# Side-chain edits in a minibinder against a bacterial mRNA interferase

The starting design is a helical minibinder of 91 residues, modelled against a bacterial mRNA interferase.

Target sequence: MSRGIPARGDILELSLDPTRGHEIRGTRPVLVLSADAFNKASGLLLVAPITQGGAAARETGFSVTLMGSGTRTQGVVLCDQTRTIDARARTFKRVEKAPASLVEEALDAVRSILE

Starting binder sequence: EMEFMKQLKSVLPPEGVGEGIILIITLVGKLREYKADPSKDQTLEGKKAFTDRVIDAMKPLFLEGISEKKAEETLKKMKKYVHKYIEEEAQ

A model of the two together, with the target as the first chain:
């Protein structure tokens, strides 16, 4: 059980409150992309959601599949849908650490948005 | 926002671009979240102080790859561009 600030490459499950009007609770997996030194200094994280969404998500050019990576978490990392979170104010569960090669692939995808 | 992020990218030293891009995306996303929270200080000064704190938190990462002087110059430039962006949004 981790009580510290999440590190780059951590896969977290974030507990979502029921959304207005429909959705429901449930943890949603995310991949931490921001660097450890920044995370510790700011308490903030940049994360990319992981989804088992349809073909459109897989065809964005900014998605990175977890298939074949060896993680227990399944799906596709949506690198064009990054979000920021306040790790000191959010409840989360650390699930596993993604392989370094997957993390680098995701970082490259995020960086390419600004190219 | 995309054009603004590209402007911020342009002030990064070459040694800091890879990580700087990640931090810029983080900053802009957090500013968006700040503006959406009515409990936060929504004055120009409040928004500027908030973004200054986030930018200052970037310094330890930059020091891993560039001199302290260059890191401080980079942070100052970033603050200048972010402050201008905040002012222009208020118009």

The binder's second helix runs across a largely nonpolar surface formed by target Phe38, Leu44, Leu46, Leu107, Val110 and Leu114, with target Arg8 and Arg111 near its beginning. The first helix reaches target Leu114, and the third rests on the region around target Phe38. All structures here are computational predictions, and the effect of each edit is calculated from the modelled interface rather than measured.

## Met58Val

Met58Val, in the binder's third helix, ranks worse than the starting design. Valine still touches target Phe38, as methionine does, but binder Val54 loses target Leu44 and binder Ala57 loses Phe38. Binder Thr26 also exchanges its packing against target Thr84 for a backbone hydrogen bond. The shorter, branched side chain seems to unsettle its neighbours.

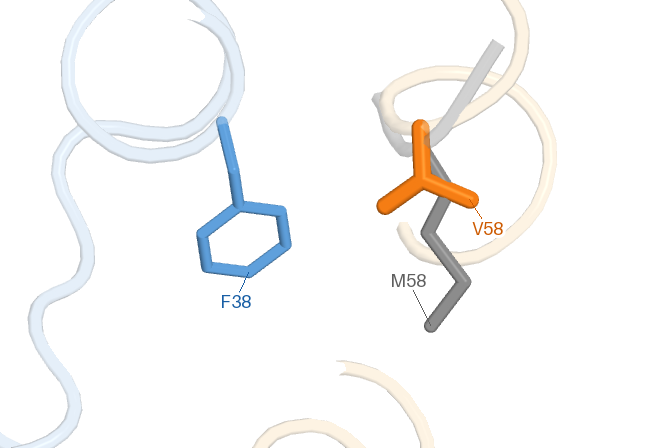
Met58Val beside target Phe38, with the old side chain in gray, the new one in orange and the target in blue. Each close-up shows one of several predicted models, with close polar atoms joined by dashes; a bond that most other predictions lack is treated as absent in the text.

## Lys9Ala

With Lys9Ala in the first helix, computed binding drops sharply. Lysine donates a hydrogen bond to the backbone of target Leu114, near the end of that chain. Alanine's methyl group cannot do this, and the mutant has no reliable placement on the target, which suggests that the long, charged side chain helps position the binder.

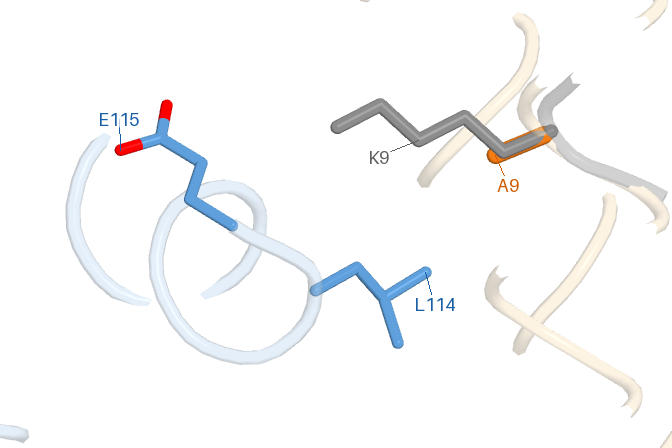
Lys9Ala near target Leu114 and Glu115.

## Glu19Trp

Glu19Trp, early in the second helix, comes out far behind in the prediction. Glutamate forms salt bridges with target Arg8 and Arg111, whereas the tryptophan mutant cannot be positioned with any certainty. Lost charge and added bulk could both contribute, and this edit alone does not separate them.

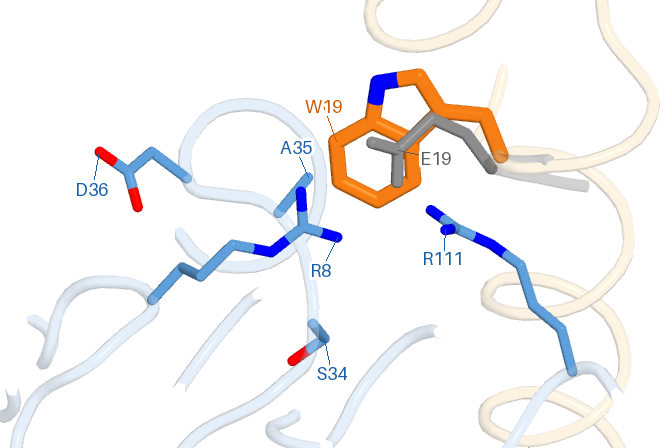
Glu19Trp laid onto the starting design's pose, near target Arg8, Ala35 and Arg111.

## Glu33Lys

The charge reversal Glu33Lys, further along the second helix, underperforms heavily in silico. Glutamate only grazes target Thr84, yet with lysine the arrangement of the complex becomes uncertain. So slight a contact does not explain the loss, although longer-range electrostatics may be involved.

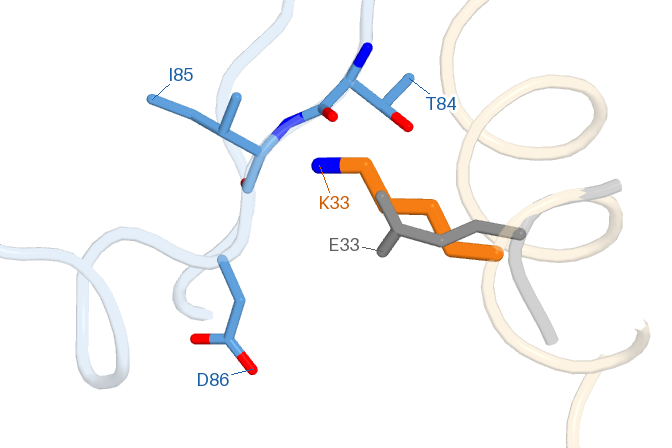
Glu33Lys superimposed on the starting pose, with target Thr84, Ile85 and Asp86.

## Ile22Phe

The modelled interface deteriorates with Ile22Phe in the second helix. Isoleucine lies against target Leu107 and Val110, and phenylalanine keeps these while reaching target Leu46 and Arg111. In the third helix, binder Leu61 gains target Phe38, but binder Val54 and Ala57 lose it, and Val54 also leaves target Leu44. The larger ring appears to gain local contact at the expense of the fit elsewhere.

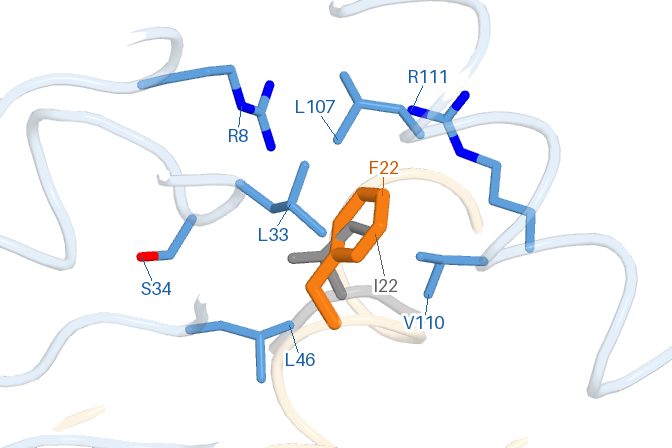
Ile22Phe among target residues including Leu46, Leu107, Val110 and Arg111.

## Thr26Trp

Thr26Trp, midway along the second helix, ranks far worse than the best design so far. Threonine nestles against target Phe38, Leu46 and Thr84, while tryptophan yields no trustworthy model of the complex. This central position probably lacks room for an indole ring.

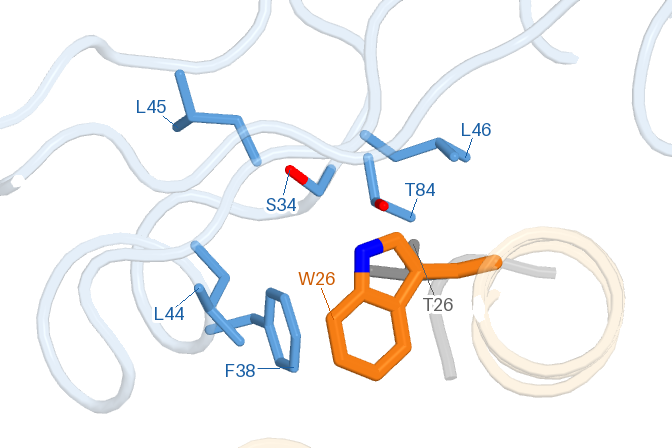
Thr26Trp with target Phe38, Leu44, Leu46 and Thr84.

## Gly18Lys

Gly18Lys, near the start of the second helix, leaves computed binding about the same. The backbone hydrogen bond to target Arg111 persists, and lysine adds packing against that residue. Any benefit may be offset by bringing like charges together. The edit is not kept.

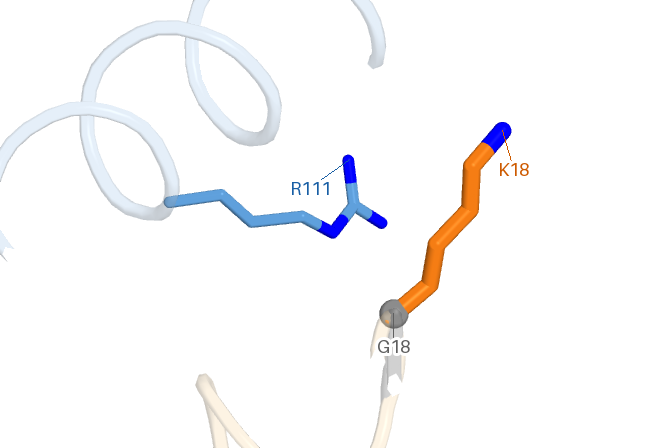
Gly18Lys next to target Arg111.

## Glu19Gln

In the prediction, the second-helix edit Glu19Gln falls far behind. Glutamine is close to glutamate in size and can form hydrogen bonds, but it cannot reproduce the salt bridges to target Arg8 and Arg111, and no dependable pose emerges. Taken with Glu19Trp, this points to negative charge as the important property.

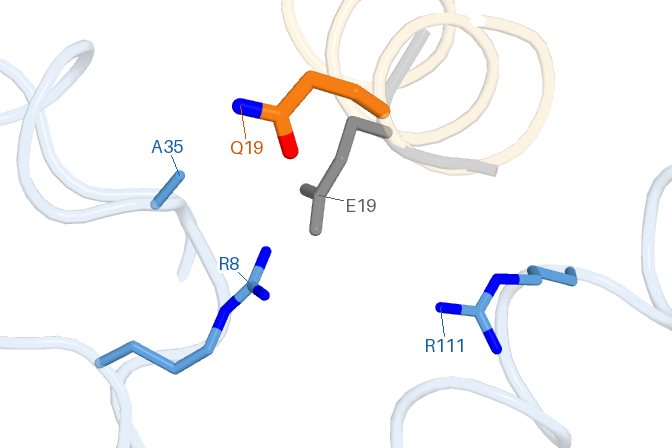
Glu19Gln with target Arg8, Ala35 and Arg111.

## Lys9Asn

Lys9Asn, in the first helix, underperforms in silico by a wide margin. As with alanine, the binder's placement becomes uncertain. Asparagine can donate a hydrogen bond, but it is neutral and may be too short to reach the backbone of target Leu114 as lysine does. Polarity alone seems insufficient.

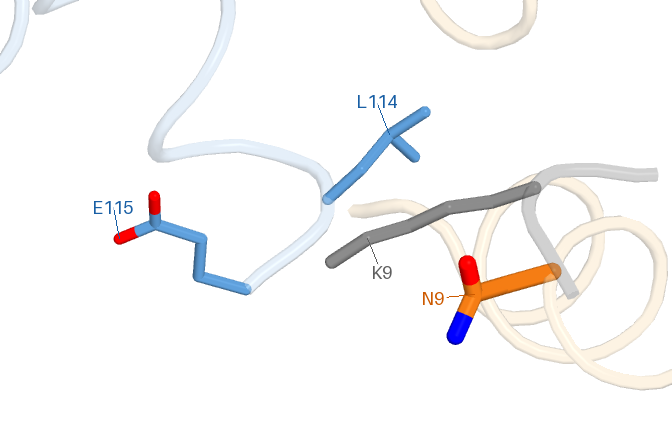
Lys9Asn overlaid on the starting pose, beside target Leu114 and Glu115.

## Ala57Ser

The third-helix mutant Ala57Ser ranks about level with the best design so far and is not carried forward. Serine meets target Phe38, Ala41 and Ser42 just as alanine does, and binder Thr26 gains a backbone hydrogen bond to target Thr84. Either small residue apparently fits this partly polar spot.

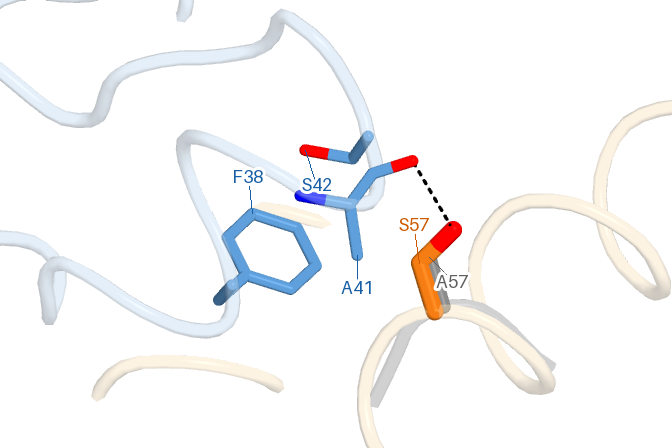
Ala57Ser facing target Phe38, Ala41 and Ser42.

## Leu23Arg

Computed binding goes down steeply with Leu23Arg in the second helix. Leucine provides a nonpolar partner for the ring of target Phe38, and the arginine mutant finds no convincing position. A likely cause is the cost of placing a long, charged side chain against a hydrophobic surface.

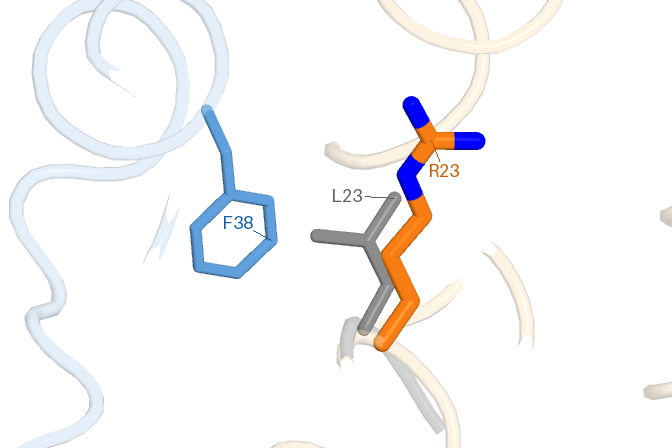
Leu23Arg beside target Phe38.

## Ile21Val

Ile21Val, also in the second helix, makes little difference in silico. Valine is one carbon smaller but preserves isoleucine's contacts with target Arg111 and Leu114, so that carbon seems dispensable. The best design so far retains isoleucine.

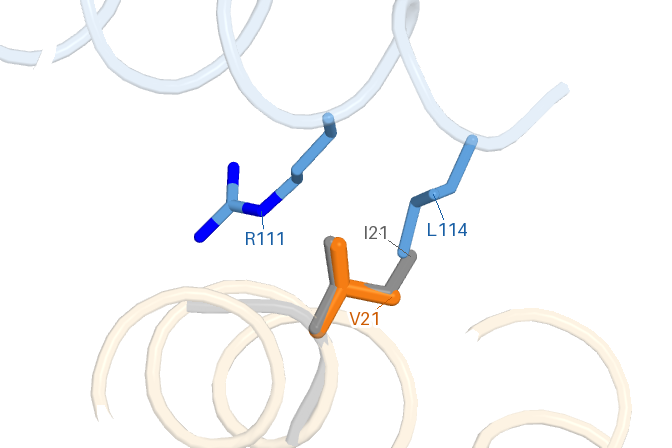
Ile21Val with target Arg111 and Leu114.

## Glu33Thr

The second-helix mutant Glu33Thr ranks far worse. Glutamate's marginal contact with target Thr84 again offers little explanation, and the threonine complex is too uncertain to interpret. Since both a neutral and a positive replacement fare poorly, the negative charge may matter. Threonine is also less suited to helices.

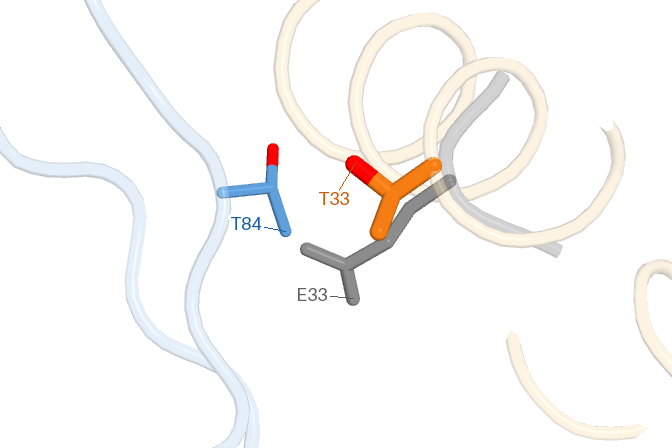
Glu33Thr near target Thr84.

## Leu61Val

Leu61Val, in the third helix, comes out far ahead in the prediction and becomes the best design so far. Leucine touches only target Ala35, whereas valine contacts target Ala35, Ala37 and Phe38. The smaller residue thus reaches more of the target, plausibly because its compact shape lets the helices settle together. Subsequent mutants carry Val61.

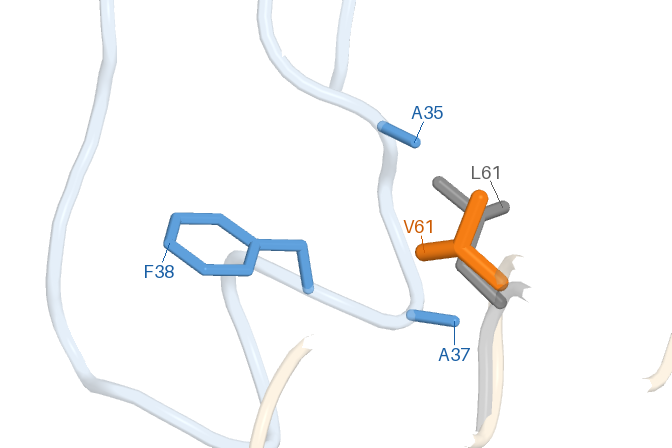
Leu61Val with target Ala35, Ala37 and Phe38.

## Ile22Glu

Adding Ile22Glu to the second helix makes the modelled interface deteriorate severely. Glutamate forms a salt bridge with target Arg111 but gives up isoleucine's packing against target Leu107 and Val110, and binder Thr26 loses target Leu46. The ion pair apparently cannot replace the hydrophobic fit. Together with Ile22Phe, this suggests a need for a nonpolar side chain of moderate size.

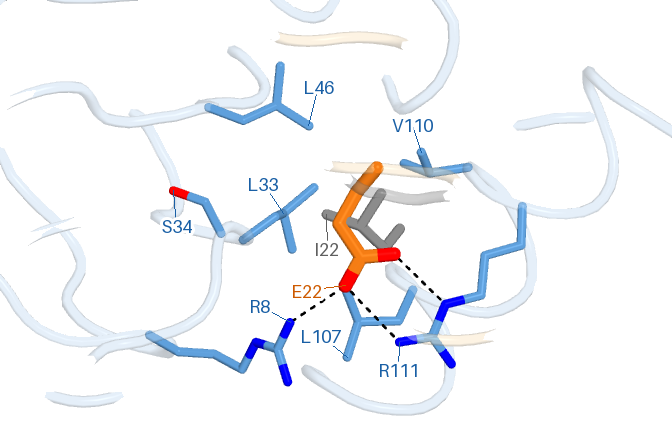
Ile22Glu among target residues including Leu46, Leu107, Val110 and Arg111.

## Lys30Ala

Lys30Ala, in the second helix, outperforms the best design so far in silico and is carried forward with Val61. Lysine lies against target Leu44 and Thr84. Alanine gives up Leu44 but stays against Thr84 and adds a backbone hydrogen bond to it. Elsewhere, binder Ile22 gains target Arg111, and binder Thr26 loses its packing against Thr84. Alanine may allow a closer approach, and removing a positive charge near target Arg83 could also help.

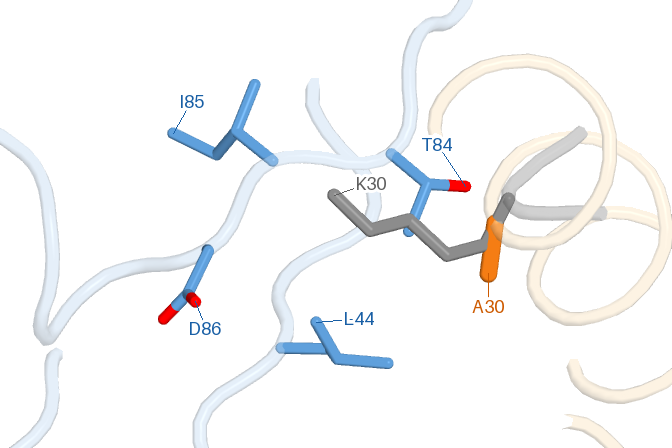
Lys30Ala with target Leu44, Thr84, Ile85 and Asp86.

## Ile25Asn

With Ile25Asn in the second helix, the ranking is essentially unchanged, and the edit is not retained. In the best design so far, isoleucine contacts target Leu46, Val110 and Leu114. Asparagine keeps only Leu46, and binder Lys9 loses its hydrogen bond to Leu114. These losses do not account for the level outcome, and they hint that Lys9 contributes something beyond that bond.

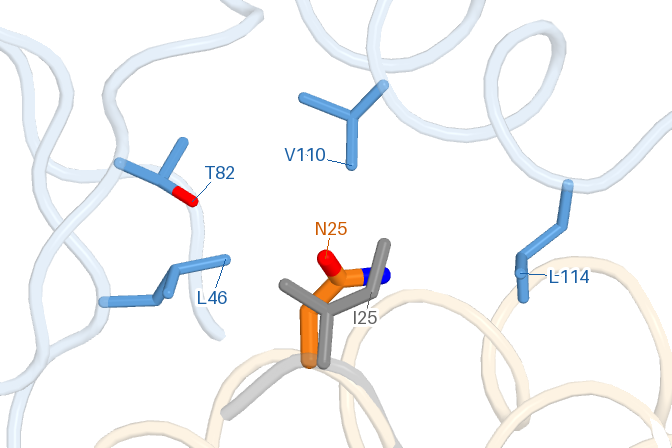
Ile25Asn with target Leu46, Thr82, Val110 and Leu114.

## The design with Lys30Ala and Leu61Val

The best design overall combines Lys30Ala and Leu61Val. It ranks far better than the start, and its interface is predicted with confidence.

Final binder sequence: EMEFMKQLKSVLPPEGVGEGIILIITLVGALREYKADPSKDQTLEGKKAFTDRVIDAMKPVFLEGISEKKAEETLKKMKKYVHKYIEEEAQ

In this model, binder Glu19 pairs with target Arg8 alone, binder Pro60 rests against target Ala37, and binder Thr26 makes a backbone hydrogen bond to target Thr84. Binder Glu33 forms a salt bridge with target Arg83 while lying near the like-charged target Asp17. That bridge offers a possible reason for the sensitivity of position 33, although it is absent from the starting model.

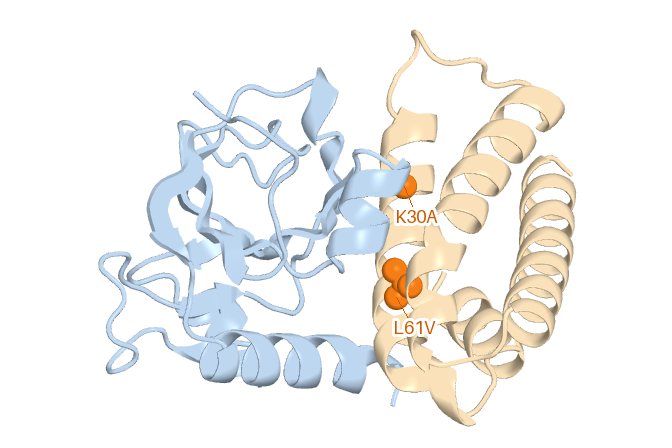
The whole final complex, with the target in pale blue, the binder in pale orange and the side chains of binder Ala30 and Val61 as orange spheres.

## What this target wants from a binder

The predictions favor a closely fitted, mostly nonpolar centre. Binder Leu23, Thr26, Val54, Ala57, Met58 and Val61 gather around target Phe38, while binder Ile22 covers target Leu107 and Val110. Size preferences are local: valine ranks above leucine at binder position 61 and alanine above lysine at 30, but methionine ranks above valine at 58. Around this centre, the predictions favor binder Lys9 near the target's chain end, Glu19 facing target Arg8 and Glu33 near target Arg83. Binder positions 18, 21, 25 and 57 each tolerate the replacement tried, without gain.

The models argue against charged side chains at binder positions 22 and 23, large aromatic rings at 22 and 26, and removal of the charges at 9, 19 and 33. They also suggest judging a new contact by its effect on the whole interface, since added packing or a new salt bridge can accompany lower predicted affinity when existing hydrophobic contacts are lost.